Biochemist: Our target is the transcriptional coactivator p15 (PC4) C-terminal domain-containing protein from unclassified Elusimicrobiota, or possibly one domain of it: MADKVISTFNKNSREKVRVMFTNYQNRDLLDIRACVETDEGLAPTKKGLTISIELIPKLREALEKAEKEIPVKKEEPAPKE

The starting binder is a nanobody of 117 residues: QVQLVESGGGLVQSGDSLRLSCTASGRTSNIFFMGWYRQAPGKRRELVADISAGGVIEYADSVKGRFTISRDNTKDTVYLQMNSLKPEDTAVYYCNASTQPPGIDYWGKGTQVTVSS

The two are predicted to dock like this:
Amino acid sequence: MADKVISTFNKNSREKVRVMFTNYQNRDLLDIRACVETDEGLAPTKKGLTISIELIPKLREALEKAEKEIPVKKEEPAPKE
Amino acid sequence: QVQLVESGGGLVQSGDSLRLSCTASGRTSNIFFMGWYRQAPGKRRELVADISAGGVIEYADSVKGRFTISRDNTKDTVYLQMNSLKPEDTAVYYCNASTQPPGIDYWGKGTQVTVSS
């Protein structure tokens, strides 16, 4: 498959997470990567994960489990502090 | 599908300089990062220096001011100038090249650098 950016979102004030499809040596892959904003656009870093696209359902399931394990967040209404 | 050939290692005295080079061959079109890692006996492999195709450089704190990384994208070659060498710089130095996208790493066989006191 051709390279395709699926999503980007802020990691912090200087970095974004880029999620993209790519093909490398006849393998269809998902790349999730920290990227930094530069004057010339979004530049990749060495911090990331690459997996086969067949593993996306497993990653989704793992993330769903992780989300259920998040402690109570600072969401409204929040009468603490 | 990428081969990395290092050169320039050796035995030197404290305070000396060495210059390492590493040339990538094969399917090099997607190489984005090139750099150097090192591994001393009994320790984990650690970053020494990295340089992107766009010239963004990262150094380990222990080598800042002494080591300089540079890259010739037309030759797919990365260099490490190592000045003011110390015995603690003794290690096998490995060339690394990483593609993007995706991030696939290739490694050289390593070259020994030994710094005697």

How does it sit on the target?

Structural biologist: It has no reliably predicted position. All the structures and outcomes we discuss are computed, and none is measured. Numbering runs sequentially along each chain, without an antibody scheme. Each design mutates the best binder so far, which we call the reference, and is compared with it.

Biochemist: What happens with Asn30→Leu and Phe33→Ala in CDR1, plus Pro102→Asp in CDR3?

Structural biologist: That design ranks worse, so the start remains the reference. It swaps an amide for a hydrophobic group, removes an aromatic ring and adds a charge, but without a dependable pose I cannot tie the result to contacts.

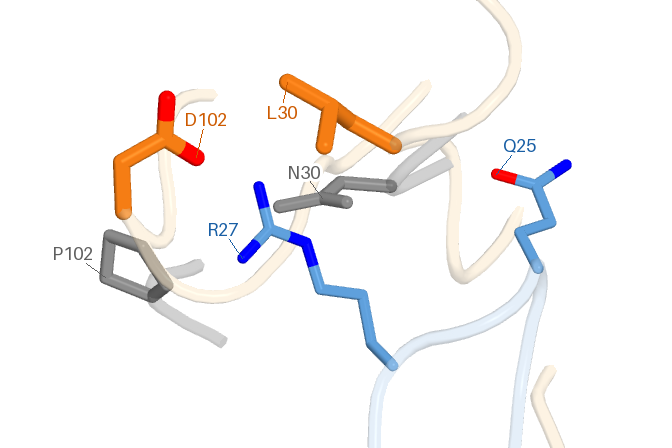
Pro102→Asp and Asn30→Leu are shown with target Gln25 and Arg27, the old binder laid onto the new pose, with old side chains gray, new ones orange and target residues blue. Here and below, any dashes link polar atoms that lie close in one sampled model; the text follows the consensus of the predictions, so the two can differ.

Biochemist: And Phe33→Leu with Ser98→His in CDR3?

Structural biologist: The pair is expected to hurt and is dropped. Leucine keeps position 33 hydrophobic without the flat ring, while histidine adds bulk at 98. The binder's placement stays uncertain.

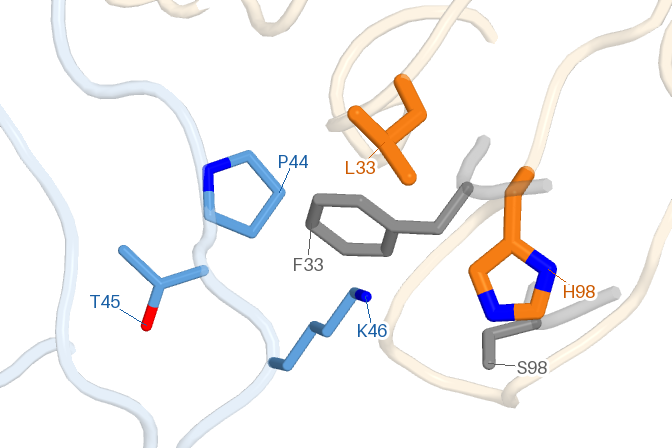
Phe33→Leu and Ser98→His appear with target Pro44, Thr45 and Lys46.

Biochemist: What about Phe33→Tyr with Gly103→Glu in CDR3?

Structural biologist: This is predicted to be deleterious. The ring gains a hydroxyl and a flexible glycine becomes acidic, but no trustworthy interface emerges to explain the decline.

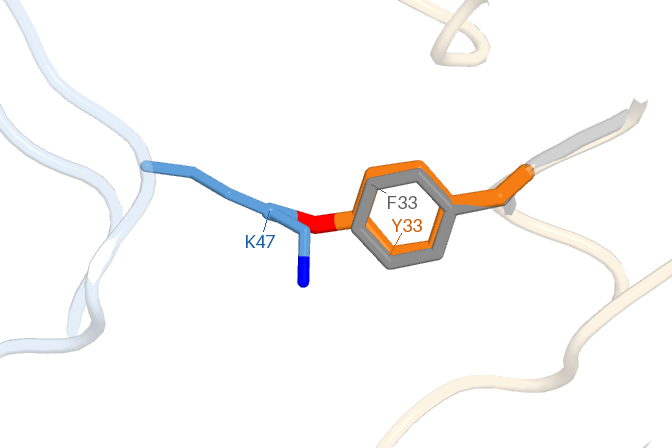
Phe33→Tyr is shown with target Lys47, the old binder overlaid on the new pose.

Biochemist: Suppose we combine Phe33→Trp with Gln100→Tyr and Gly103→Asn in CDR3?

Structural biologist: The combination is predicted to be neutral, and the reference stands. Larger aromatic side chains in both loops are not enough here to settle the binder in one place.

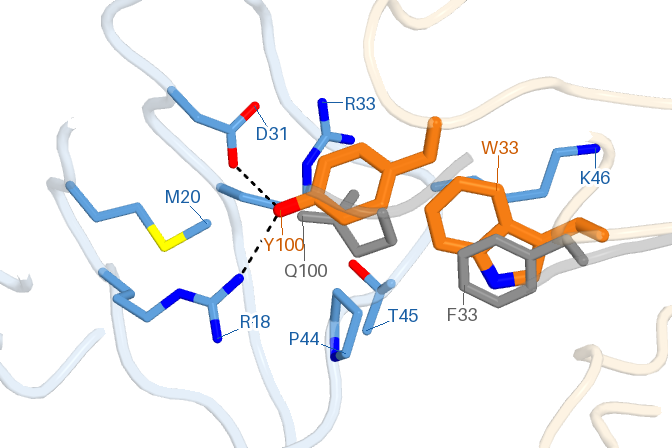
Gln100→Tyr and Phe33→Trp appear with target Arg18, Met20, Asp31, Arg33, Pro44, Thr45 and Lys46.

Biochemist: How do Phe32→Ala in CDR1, Pro102→Arg and Gly103→Ala fare?

Structural biologist: They rank worse. CDR1 loses a ring and CDR3 trades a rigid proline for a long, positive side chain, with the pose still unresolved.

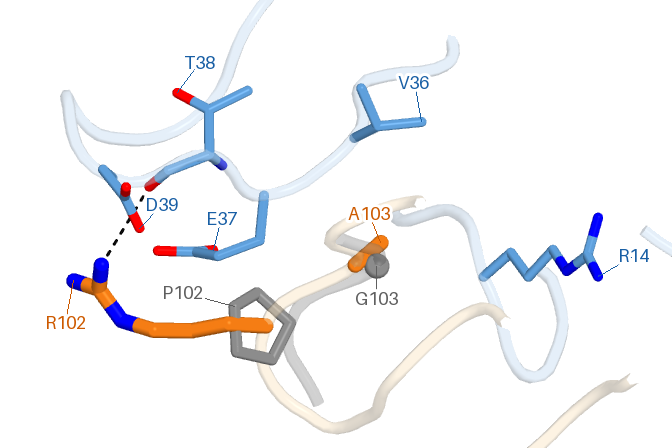
Pro102→Arg and Gly103→Ala appear with target Arg14, Val36, Glu37, Thr38 and Asp39, the old binder overlaid on the new pose.

Biochemist: And Phe32→Ser with Phe33→Leu?

Structural biologist: That is expected to be a weaker binder. Removing both neighbouring rings may cost useful packing surface, though there are no reliable contacts to confirm it.

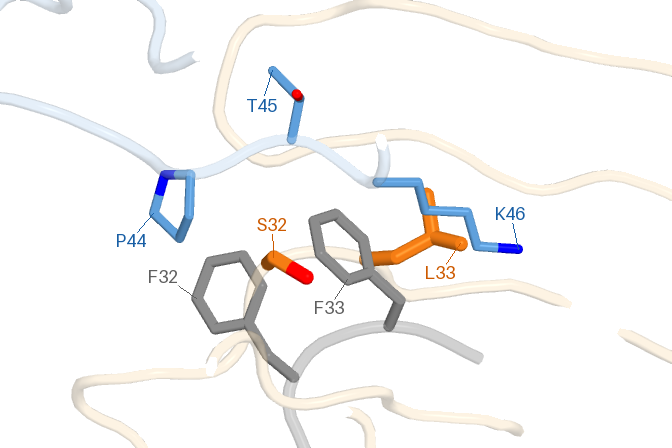
Phe33→Leu and Phe32→Ser are drawn with target Pro44, Thr45 and Lys46.

Biochemist: What of Gly103→Arg and Tyr106→Phe, both in CDR3?

Structural biologist: They are predicted to be damaging. The loop gains a positive charge and loses a hydroxyl, but where it meets the target remains unclear.

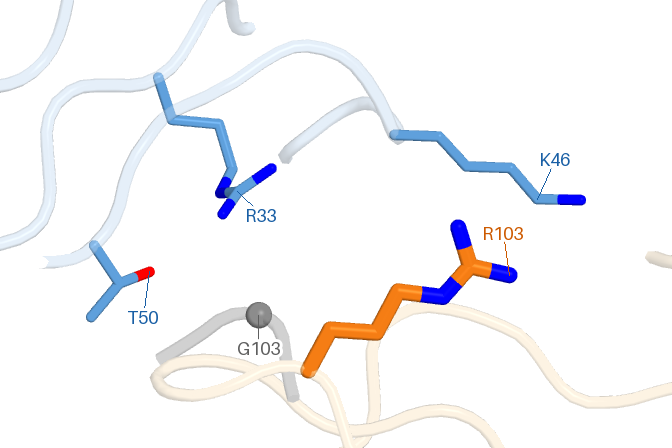
Gly103→Arg is drawn with target Arg33, Lys46 and Thr50.

Biochemist: How about Phe32→Ala with Phe33→Trp?

Structural biologist: It ranks worse. Concentrating the aromatic bulk at 33 yields no convincing pose, and I cannot say which mutation is responsible.

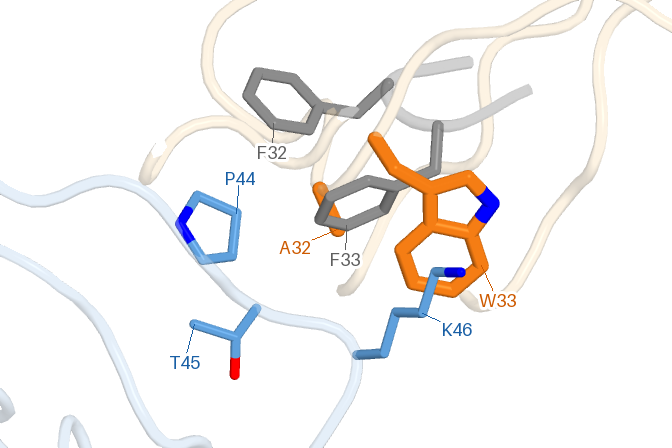
Phe33→Trp and Phe32→Ala appear with target Pro44, Thr45 and Lys46.

Biochemist: And Thr99→Pro with Gln100→Trp in CDR3?

Structural biologist: These are expected to hurt, so we keep the start. Proline restricts the backbone beside a bulky new ring, but the placement is too doubtful for a structural explanation.

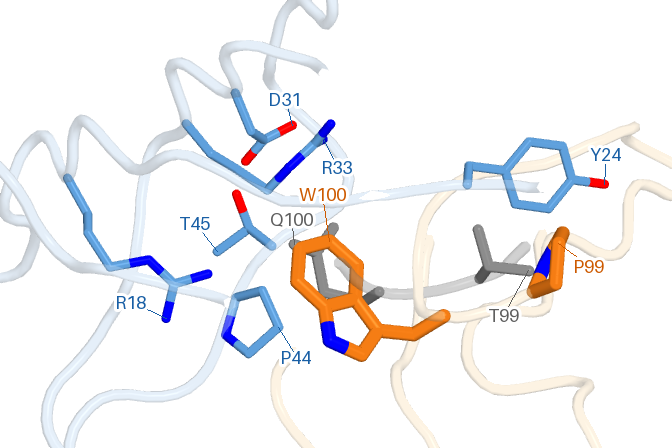
Gln100→Trp and Thr99→Pro appear with target Arg18, Tyr24, Asp31, Arg33, Pro44 and Thr45.

Biochemist: What do Val56→Ile in CDR2, Gln100→Trp and Gly103→Phe do?

Structural biologist: They are predicted to be tolerated, ranking about level with the reference, which stays. This design does have a pose we can interpret. Trp100 lies against target Met20, Asp31, Arg33 and Pro44, Phe103 rests on target Arg33 and Lys46, and Ile56 grazes target Val36 and Thr38. The contacts do not explain why this brings no gain.

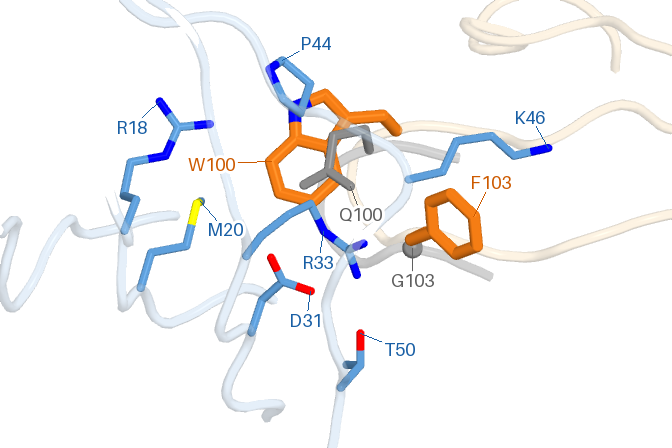
Gln100→Trp and Gly103→Phe appear with target Arg18, Met20, Asp31, Arg33, Pro44, Lys46 and Thr50.

Biochemist: What about Gly54→Val in CDR2, Gln100→Phe and Gly103→Val?

Structural biologist: This design ranks far better and becomes the reference. Where the start has no settled interface, Phe100 now sits against target Met20, Asp31, Arg33 and Pro44, all in strands. Methionine, proline and the flat end of arginine are all plausible partners for a ring. Val54 only brushes target Ala43, and Val103 lightly meets target Arg33, Lys46 and Thr50. Replacing glycines may also steady the loops, so the credit belongs to the set.

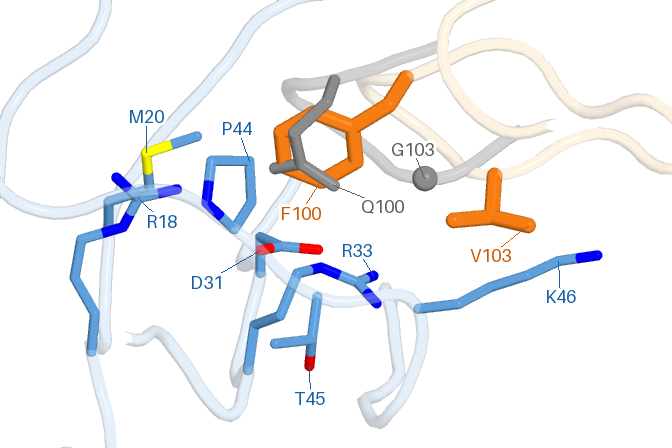
Gln100→Phe and Gly103→Val appear with target Arg18, Met20, Asp31, Arg33, Pro44, Thr45 and Lys46.

Biochemist: From there, what follows from Pro101→Gly and Ile104→Val in CDR3?

Structural biologist: The result is expected to be a much weaker binder and is set aside. Pro101 presses on target Thr22, whereas glycine only skims that residue and several nearby. Ile104 leans on target Tyr24, which the shorter valine scarcely reaches. Binder Phe100 also loses its packing against target Asp31. I infer that the loop needs the rigidity, the hydrophobic bulk, or both.

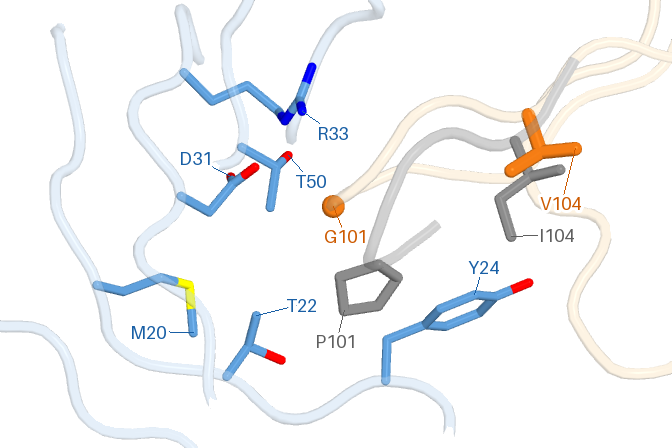
Pro101→Gly and Ile104→Val appear with target Met20, Thr22, Tyr24, Asp31, Arg33 and Thr50.

Biochemist: And Asp50→Tyr in CDR2 with Asn96→Asp in CDR3?

Structural biologist: Together they are predicted to be beneficial, and both carry forward. They converge on Lys46, in a target loop. Asp50 hardly contacts that lysine, while Tyr50 lies against it and hydrogen bonds to its backbone. Asp96 replaces the hydrogen bond from Asn96 with a salt bridge. Binder Tyr37, in the framework, gains a hydrogen bond to the same lysine as binder Ser98 loses one. A ring for the lysine's hydrocarbon stem and an acid for its charged tip seem well matched, though neither mutation is isolated.

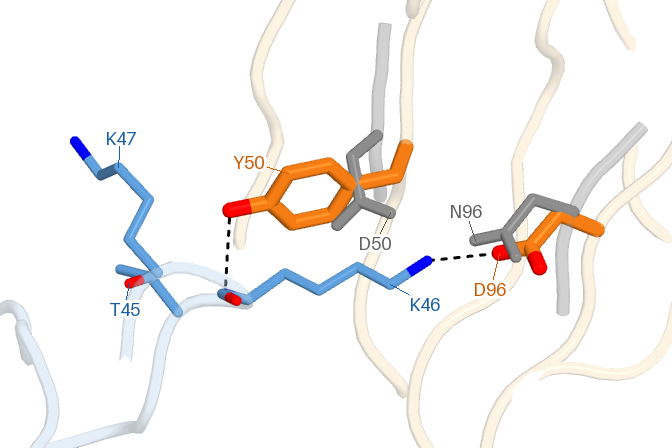
Asp50→Tyr and Asn96→Asp are drawn with target Thr45, Lys46 and Lys47.

Biochemist: What if Phe33→Gln accompanies the reversal Tyr50→Asp?

Structural biologist: That ranks far worse. Phe33 covers target Pro44, Thr45 and Lys46, but glutamine keeps only the lysine, and Asp50 makes no lasting contact. Binder Val56 and Pro102 lose their packing on target Val36 and Thr50, respectively. New packing by Phe32 on target Thr45 and Lys46, and by Val54 on target Thr38, apparently cannot compensate.

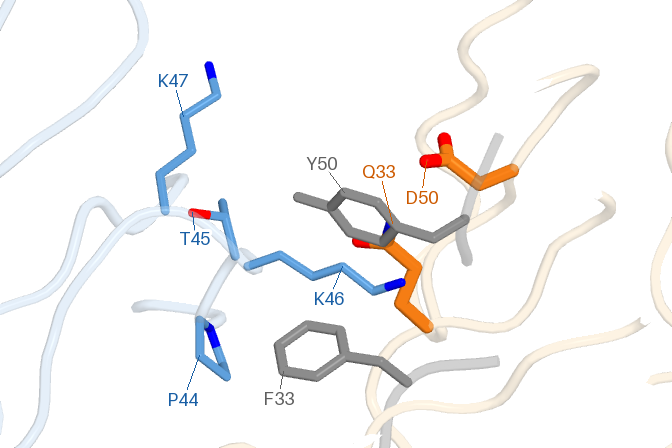
Phe33→Gln and Tyr50→Asp appear with target Pro44, Thr45, Lys46 and Lys47.

Biochemist: And Phe33→Gln with Ser98→Lys?

Structural biologist: This is predicted to be strongly deleterious, and the binder no longer has a dependable pose. The ring spanning target Pro44 to Lys46 is gone. Ser98, which just touches target Lys46, becomes a positive residue that could repel it.

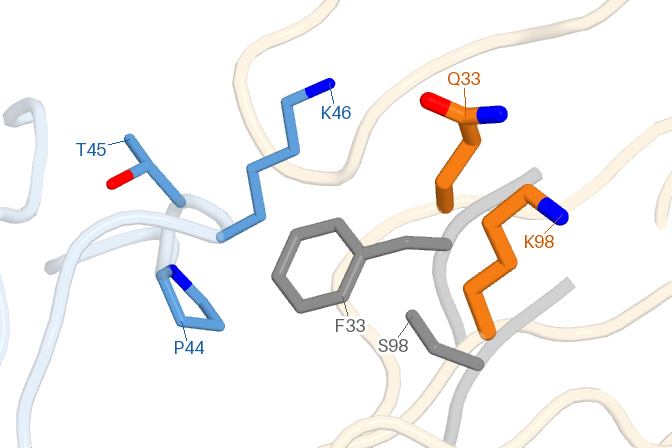
Phe33→Gln and Ser98→Lys are shown with target Pro44, Thr45 and Lys46.

Biochemist: How does Tyr50→Asp pair with Ser98→Lys?

Structural biologist: It is expected to hurt greatly. Both new residues lie against target Lys46, but the hydrogen bond from Tyr50 disappears, as do the salt bridges from binder Asp96 and Asp105 to that lysine. Binder Glu58 pairs with it instead, and Phe100 gains packing on target Met20. Simply surrounding the lysine seems insufficient; the arrangement of its partners probably matters.

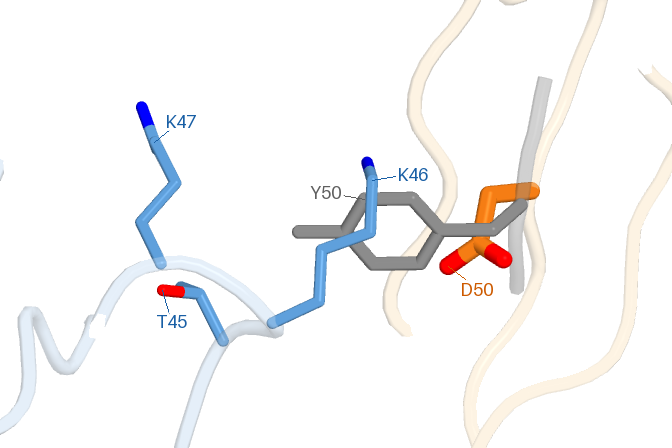
Tyr50→Asp is shown with target Thr45, Lys46 and Lys47.

Biochemist: What about Phe32→Tyr and Phe100→Tyr?

Structural biologist: That is expected to be a stronger binder, and it becomes the reference. Tyr32 rests on target Pro44 just as phenylalanine does. Tyr100 preserves the ring's packing on target Asp31, Arg33 and Pro44, and adds hydrogen bonds to target Arg18 and Asp31. A hydroxyl can both donate and accept, which suits that charged pair. This makes position 100 the likelier contributor, although the mutations come together.

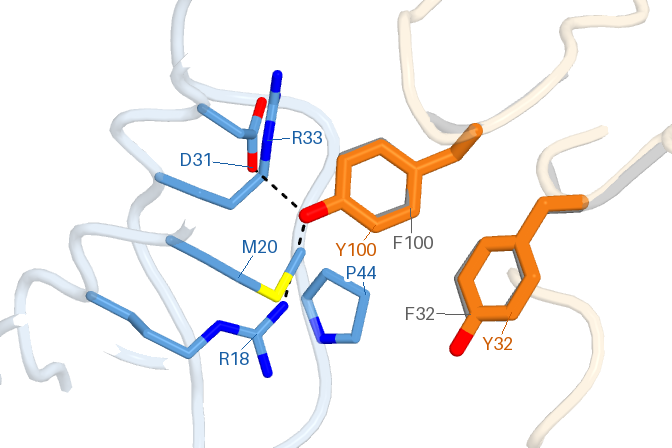
Phe100→Tyr and Phe32→Tyr appear with target Arg18, Met20, Asp31, Arg33 and Pro44.

Biochemist: And Phe33→Gln with Ser98→Asp?

Structural biologist: The pair is predicted to be highly damaging, and the pose becomes uncertain. An acid at 98 might seem suited to nearby target Lys46, yet the outcome resembles that with lysine there. The shared loss of Phe33 and its packing is a plausible cause, though position 98 may also need to stay small and uncharged.

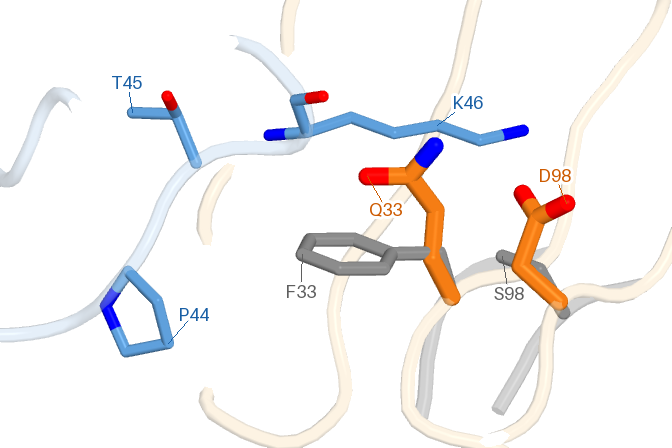
Phe33→Gln and Ser98→Asp appear with target Pro44, Thr45 and Lys46, the variant laid onto the earlier design's pose.

Biochemist: What do Tyr32→Trp and Pro102→Leu give?

Structural biologist: They rank worse, leaving the reference unchanged. Despite its size, tryptophan only grazes target Pro44, where tyrosine packs. Pro102 nestles against target Tyr24, Leu29 and Thr50, while leucine retains just the tyrosine. Binder Asn30 and Pro101 gain packing on target Tyr24 as binder Ile104 loses it, and the Pro101 backbone gains a hydrogen bond to target Thr50. This suggests a rearranged loop that may fit less well.

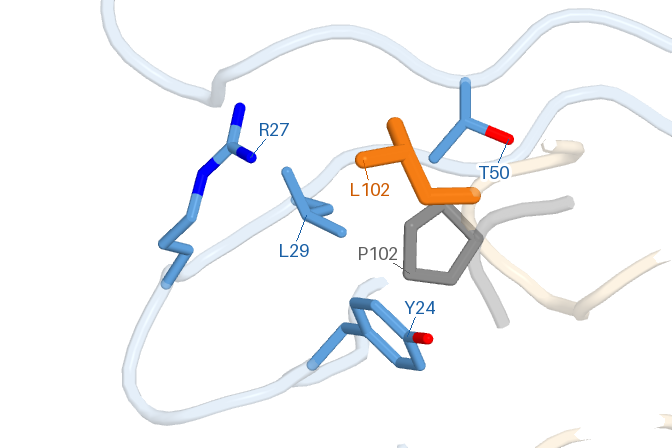
Pro102→Leu is drawn with target Tyr24, Arg27, Leu29 and Thr50.

Biochemist: Which design is best overall?

Structural biologist: The one carrying Phe32→Tyr, Asp50→Tyr, Gly54→Val, Asn96→Asp, Gln100→Tyr and Gly103→Val. It ranks far better than the start, and its interface is predicted with moderate confidence. Its sequence is: QVQLVESGGGLVQSGDSLRLSCTASGRTSNIYFMGWYRQAPGKRRELVAYISAVGVIEYADSVKGRFTISRDNTKDTVYLQMNSLKPEDTAVYYCDASTYPPVIDYWGKGTQVTVSS

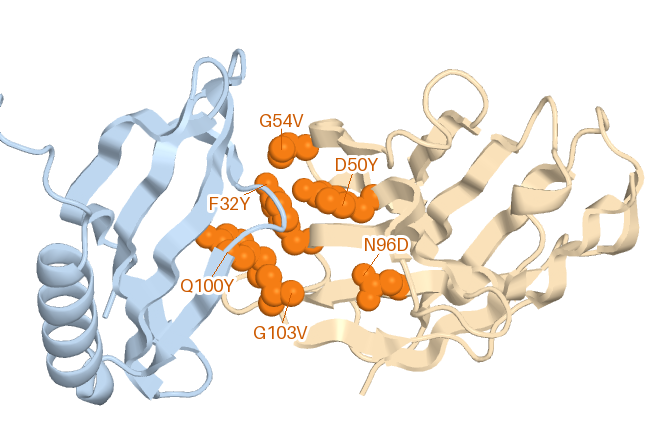
The whole final complex shows the target in pale blue and the binder in pale orange, with side chains that differ from the start as orange spheres.

Biochemist: So what does this target want from a binder?

Structural biologist: The predictions favor enclosing target Lys46 with rings and acids: binder Phe33 and Tyr50 for packing, Tyr37 and Tyr50 for hydrogen bonds, and Asp96 and Asp105 for salt bridges. On the strands, they favor tyrosine at binder position 100, combining ring packing with hydrogen bonds to target Arg18 and Asp31. Binder Pro101, Pro102 and Ile104 provide a nonpolar surface for target Thr22, Tyr24, Leu29 and Thr50. Binder Tyr32 and Val56 cover target Pro44 and Val36, while binder Glu58 pairs with target Lys47, though it sits near the like charge of target Glu15.

The predictions argue against glutamine at binder position 33, aspartate at 50, a charge at 98, tryptophan at 32, replacing the CDR3 prolines or shortening Ile104. Each of those warnings comes from combined mutations, so the pattern is firmer than the verdict on any one residue.